The target was phosphohistidine phosphatase from Beijerinckiaceae.

Target sequence: MLRLAILRHAEAVPLTDESDAERELTPTGRDMAERMGRYFHDSGLKPDLALVSPARRAKETFEGLERGAGDTFTVDYLPDLYSADLRTLEDVVAEAPPDAKFLLLVGHNPGLAELALVLAGRGNKSELARMRGHFPAPALAVIDFDVDTWRKARRGDGQLEHFVTRHVLAK

Starting minibinder sequence: MLEELLREIRAIVERYEGDEERQVREVAAFLRRFDPDVLRDVPEGESPYLVFAVMREKYGRRFSEALRIYLGL

Predicted structure:
């Protein structure tokens, strides 16, 4: 059993004169990142490895997640995750070490939404419909695969176990 | 063409400022009108994100980057 968590970064400031990569989280975004961390703690979600986009907003989301969880997680910052398309994301997942049984990705739309949608073939119908309609900042999809290596986690093979957005976090 | 496509996407994003879910839905609806042949095998009512993925196959990385920039992703 392998587990993939797909996390879109939390709300970030609009693009201005500075580069897109340097956009920071808003105060609301920081709060939601920490609440997402609280959700990980309360739900027993403990990634073995986090692969995080080097964009400022993704780094800040992951750091907030750690604060809210009250824990630290092994992390690699991968340039390929910045602005990654679906094919790149699928390659990143397929190449993940098999001993990282619970893998967390932190990155960007539309690629992350696309990845979640193509992988999750089963799950609660209401959650699948919500995810199909919108993958907001932040959004978390947790998908389980009945395989032993990441190369075997194929499109449609995943079971959606959690879909968490601001609505869930505001409780 | 790509420039007209990007101009219309920006206009939709500006029209529905503050409502990302609607922005995403309306951009997908526009894309179906803009290039229906590319999307002919994508079911009506399919997720906007899968519409975007199919459109990327024809219009390439510039299309994907524009979505990221305009939608504030």

All structures and binding outcomes described here were predicted by computation rather than measured.

The first step, Val13→Ala, changed a residue in the binder's first helix that had no lasting contact with the target. Relative to the starting design, the swap made a better predicted binder, which became the baseline. Ala13 also stayed clear of the target, while binder Glu20 lost its hydrogen bond to target His134, binder Tyr49 its packing against target Pro110, and binder Ala53 its backbone hydrogen bond to target Glu114. These contacts did not explain the gain.

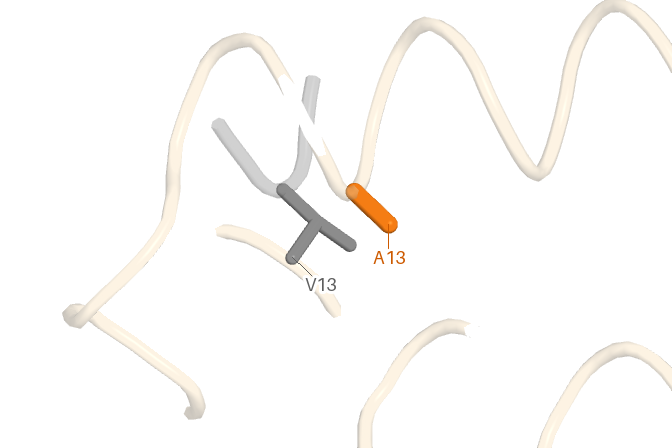
Val13→Ala is shown with the old side chain gray and the new one orange; target residues, blue in close-ups, are too distant to appear. These views use one predicted model apiece and draw its polar contacts as dashes; the text goes by what most predictions agree on, which may be fewer bonds.

Leu73→Ile altered the binder's terminal residue, which lay against target Asn109 and Pro110 and hydrogen-bonded through its backbone to Arg57. In the prediction, the variant looked neither better nor worse than the baseline and was set aside. Ile73 kept the packing and added target Arg8 but lost the Arg57 bond, while binder Glu20 regained its bond to target His134. Gains and losses may have cancelled.

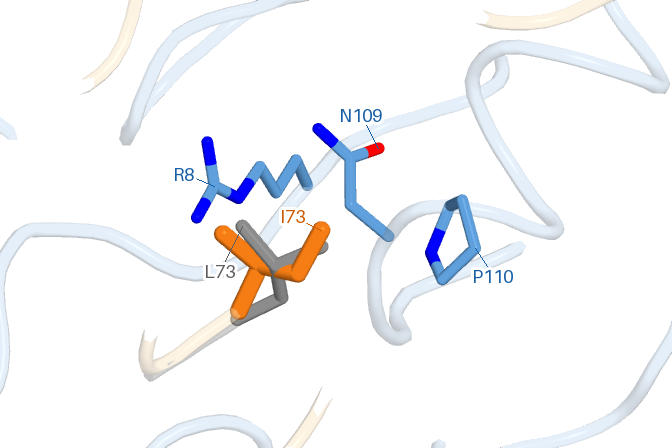
Leu73→Ile is shown with target Arg8, Asn109 and Pro110.

The binder was next altered by Glu20→Gly, at a second-helix residue that formed a salt bridge with target Arg8. Its predicted grip was greatly loosened. No reliable bound arrangement emerged, probably because glycine offers no charge to pair with arginine and also tends to destabilize helices.

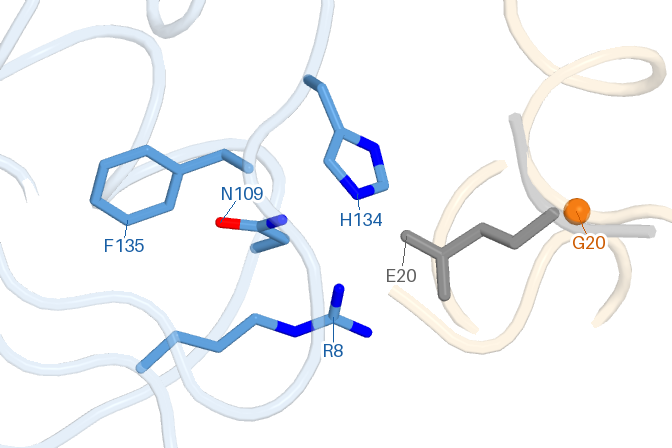
Glu20→Gly is shown with target Arg8, Asn109, His134 and Phe135.

Glu21→Asn replaced the neighboring binder glutamate, which rested against target His134. The swap sharply weakened predicted affinity. The variant could not be placed with confidence, suggesting that glutamate's length, charge or helical preference mattered here.

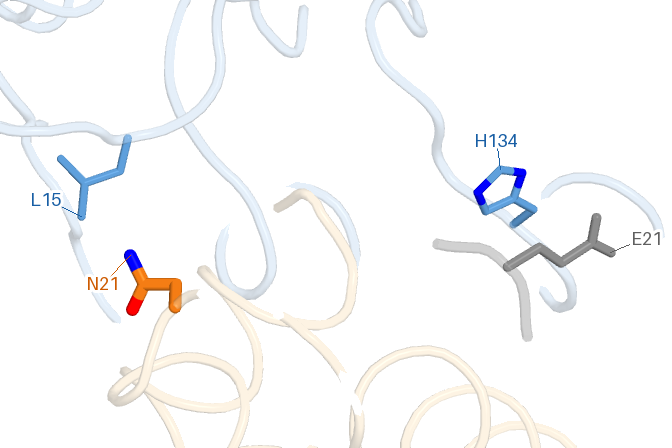
Glu21→Asn is laid onto the earlier design's pose, beside target Leu15 and His134.

Tyr49→Gln changed a residue in the binder's third helix that nestled among target Ala113, Leu117, His134 and Phe135 and hydrogen-bonded to the Phe135 backbone. Grafting it onto the baseline greatly loosened the modelled grip. The binder's position became uncertain. Glutamine can form hydrogen bonds, but presumably could not replace a broad ring in this largely nonpolar site.

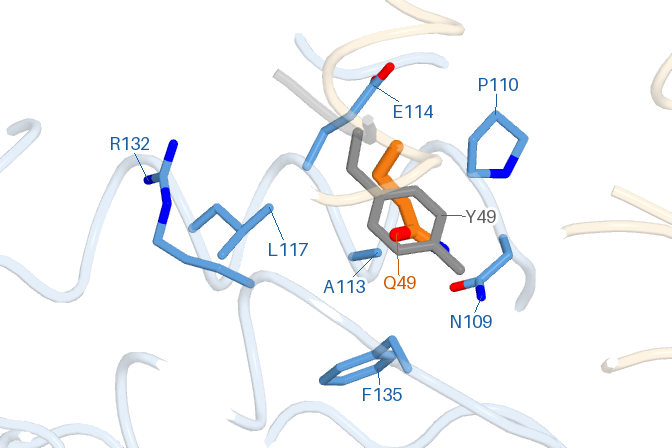
Tyr49→Gln is shown among target residues including Ala113, Leu117 and Phe135.

Pro48→Gln replaced a proline at the start of the same helix that only grazed target Arg132. Relative to the baseline, it made a far poorer predicted binder. Gln48 found no stable partner, and binder Tyr49 exchanged its packing against target His134 for Pro110. Proline's rigidity may have helped to orient the tyrosine.

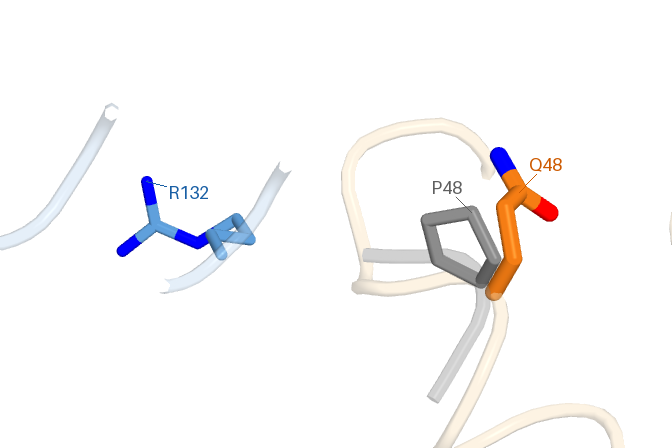
Pro48→Gln is shown beside target Arg132.

Tyr49→Asp returned to the binder tyrosine seated by target Leu117 and Phe135. As modelled, the variant looked like a much worse binder than the baseline. It had no dependable pose, plausibly because a short, charged side chain is costly to bury and would leave the ring's space empty.

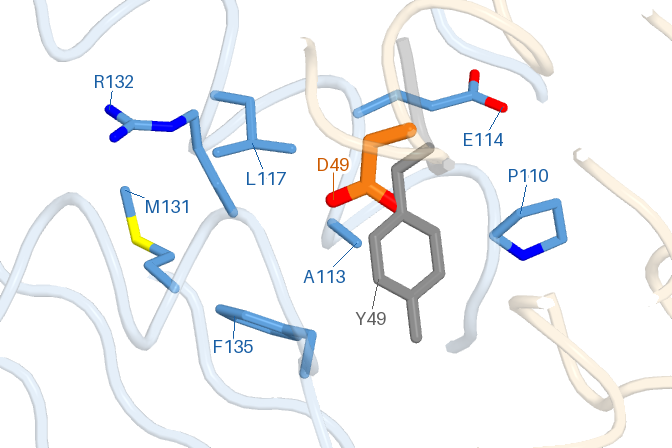
Tyr49→Asp is laid onto the earlier design's pose, near target Ala113, Glu114, Leu117 and Phe135.

The binder was then altered by Tyr49→His, offering a different ring to the same target residues. Its computed grip was severely loosened. Again no convincing placement emerged, so aromatic character alone seemed insufficient: histidine is smaller and more polar, and lacks the reach of tyrosine's hydroxyl.

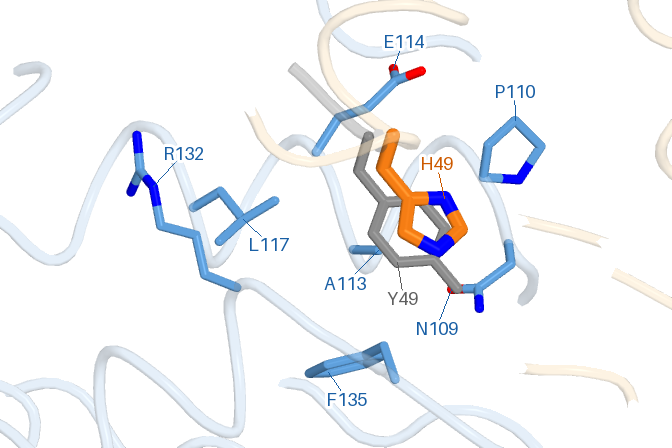
Tyr49→His is shown among target residues including Pro110, Ala113, Leu117 and Phe135.

Leu73→Phe revisited the binder's terminal leucine, which touched target Asn109, Pro110 and Arg57. The swap improved predicted affinity and joined Ala13 in the baseline. Phe73 kept those contacts, packed against target Arg8 and added a backbone hydrogen bond to target His9. The bonds from binder Glu20 and Ala53 to target His134 and Glu114, respectively, returned. Isoleucine had also reached Arg8, so the advantage probably lay in a larger ring that fitted while leaving the backbone well placed for hydrogen bonding.

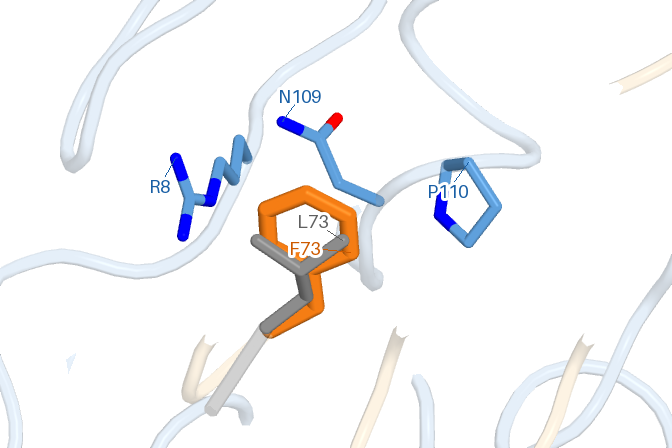
Leu73→Phe is shown with target Arg8, Asn109 and Pro110.

Glu17→Arg reversed the charge of a binder loop residue with no persistent target contact. Grafting it onto the baseline left the predicted grip about the same, and it was not kept. Arg17 likewise found no partner. Binder Glu20 lost its hydrogen bond to target His134, suggesting that this bond was dispensable.

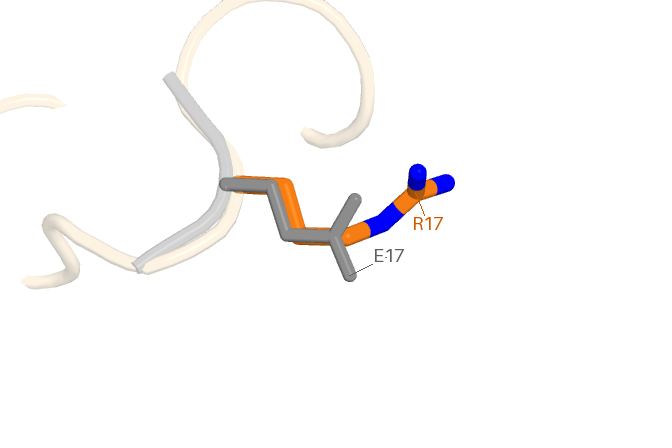
Glu17→Arg is shown with no target residue near enough to draw.

Glu20→Leu replaced the binder glutamate that now engaged both target Arg8 and His134. Relative to the baseline, it made a far poorer predicted binder. No trustworthy complex resulted. Because leucine suits helices yet fared as glycine had, the missing carboxylate was the likeliest common cause.

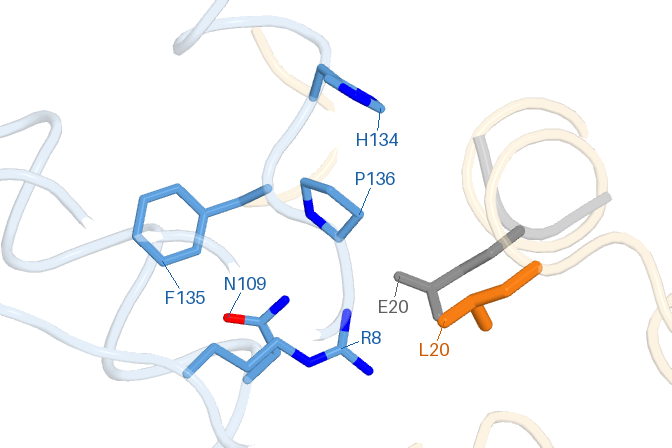
Glu20→Leu is shown among target residues including Arg8, His134 and Phe135.

Ile69→Leu changed a residue in the binder's fourth helix that merely brushed target Leu15. The variant looked like neither a better nor a worse predicted binder, so the baseline stood. Leu69 leaned against target Asp20 instead, apparently trading one minor contact for another.

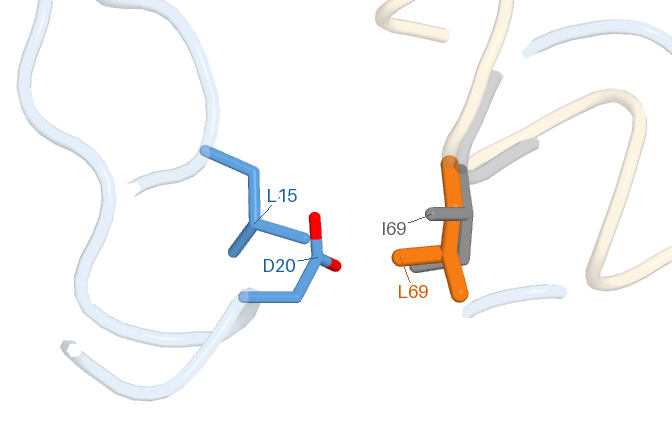
Ile69→Leu is shown with target Leu15 and Asp20.

In the same helix, the binder was altered by Glu65→Gln, at a position without a regular target partner. Its modelled grip stayed much as it was, and the swap was dropped. Gln65 was equally unengaged, so the charge there seemed to matter little.

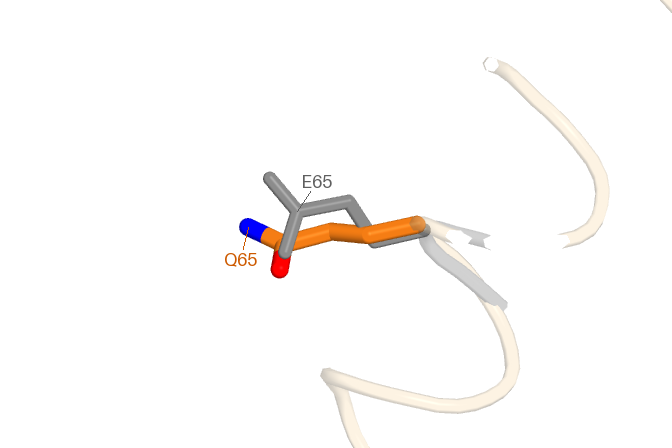
Glu65→Gln is shown with no target residue in drawing range.

Another step, Glu21→Ser, shortened the binder side chain lying against target His134. This weakened predicted affinity. Ser21 hydrogen-bonded to that histidine, while binder Glu20 ceased to. Serine and asparagine are both shorter than glutamate, uncharged and less suited to helices, and any of these differences could have contributed.

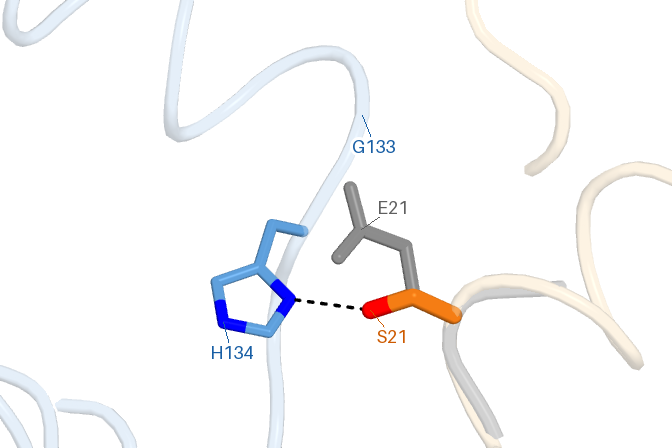
Glu21→Ser is shown with target Gly133 and His134.

Leu67→Pro replaced a residue in the binder's fourth helix that made only glancing contact with target Pro110. Grafting it onto the baseline loosened the expected grip. Pro67 held no contact with the target, but the greater cost was probably distortion of the helix, since proline lacks a backbone hydrogen-bond donor.

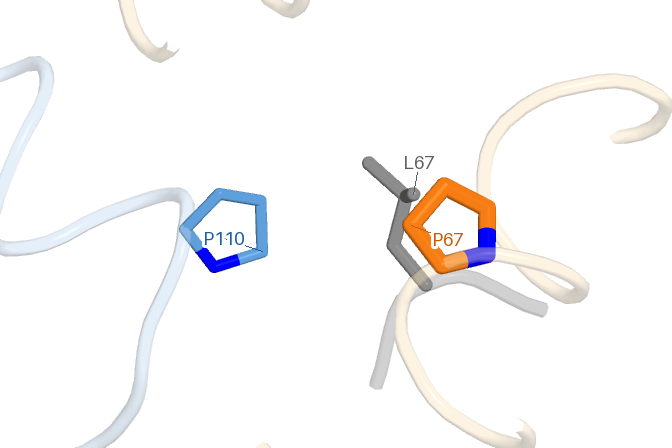
Leu67→Pro is shown beside target Pro110.

Leu50→Ser changed a leucine in the binder's third helix that packed against target Leu117. Relative to the baseline, it made a poorer predicted binder. Ser50 no longer engaged the target, and binder Glu20 lost its bond to target His134. A small polar group presumably could not replace the hydrophobic contact between two leucines.

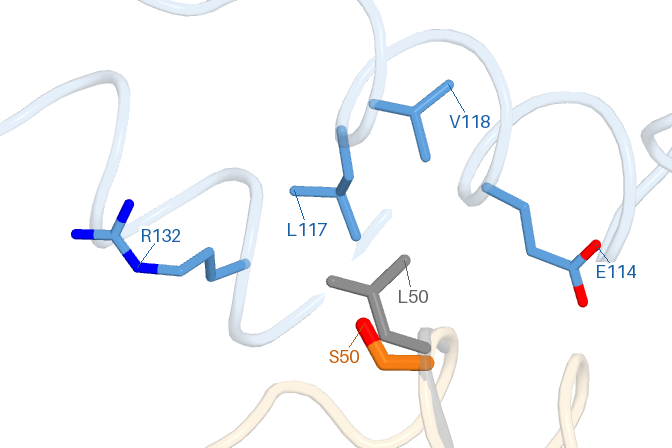
Leu50→Ser is shown with target Glu114, Leu117, Val118 and Arg132.

Tyr49→Ala removed the binder ring that touched target Ala113, Leu117, His134 and Phe135. In the prediction, the variant looked like a far worse binder than the baseline. Ala49 reached only target Ala113 and Glu114. Binder Glu20 lost its bond to target His134, and binder Arg56 its salt bridge to target Asp85, suggesting that the vacancy unsettled the wider interface.

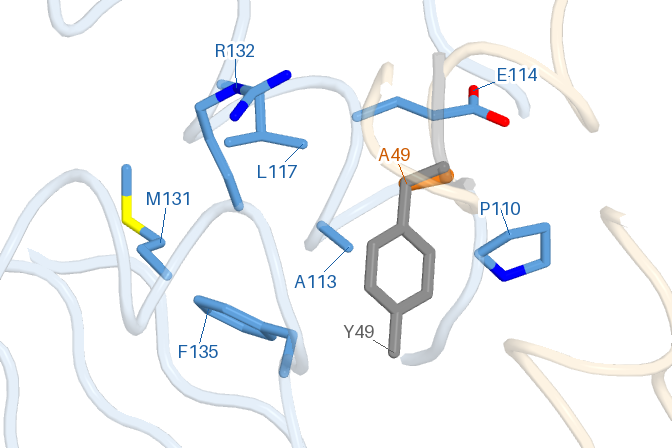
Tyr49→Ala is shown among target residues including Ala113, Glu114, Leu117 and Phe135.

The binder was also altered by Tyr49→Met, putting a flexible nonpolar chain in that same site. Its predicted grip was greatly loosened. Met49 lay against target Asn109, Pro110 and Ala113, without the bond to Phe135. Binder Leu50 shifted from target Leu117 to Glu114, and binder Glu20 and Ala53 lost their hydrogen bonds to the target. New packing of binder Arg68 against target Asp20 and a backbone hydrogen bond from binder Gly72 to target Arg8 did not compensate. Hydrophobicity without tyrosine's shape and hydroxyl appeared insufficient.

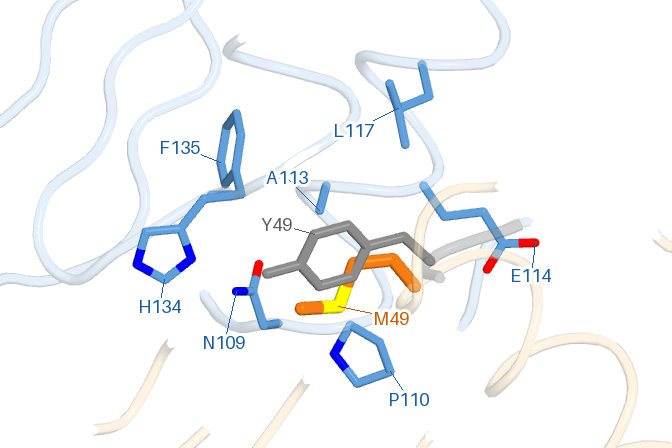
Tyr49→Met is shown among target residues including Asn109, Pro110, Ala113 and Phe135.

The best design carried Val13→Ala/Leu73→Phe. It was predicted to bind far better than the starting design, with a confidently modelled interface.

Final sequence: MLEELLREIRAIAERYEGDEERQVREVAAFLRRFDPDVLRDVPEGESPYLVFAVMREKYGRRFSEALRIYLGF

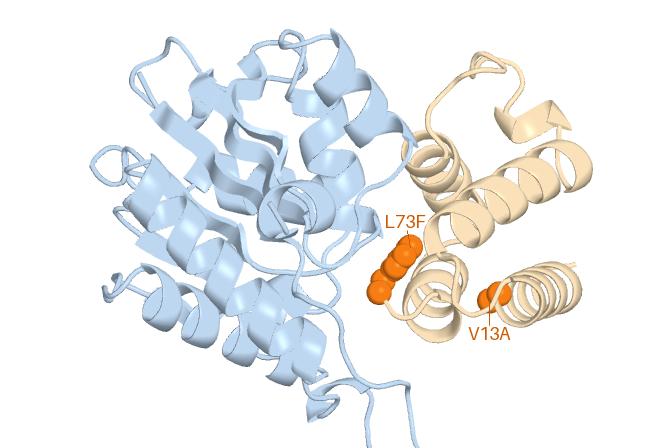
The whole final complex is shown with the target pale blue, the binder pale orange and the side chains from Val13→Ala/Leu73→Phe as orange spheres.

Taken together, the predictions favored a binder anchored by tyrosine at position 49, its ring against target Ala113, Leu117, His134 and Phe135, with a hydrogen bond to the Phe135 backbone. Glutamine, aspartate, histidine, alanine and methionine all fell far short. On either side, they favored proline at binder position 48 and leucine at 50, the latter covering target Leu117. They also favored glutamates at binder positions 20 and 21, facing target Arg8 and His134, and phenylalanine over leucine or isoleucine at 73, against target Arg8, Asn109 and Pro110.

Salt bridges from binder Glu46, Arg56 and Arg68 to target Arg132, Asp85 and Asp20, respectively, extended the final interface, although no swap tested them. Binder positions 17, 65 and 69 each tolerated the one swap tried, and alanine was preferred to valine at 13 for reasons the contacts did not reveal. The changes to avoid in the binder, according to the predictions, were replacing Tyr49 or Pro48, removing the acidic side chain at 20 or 21, making position 50 small and polar, and putting proline into the fourth helix at 67.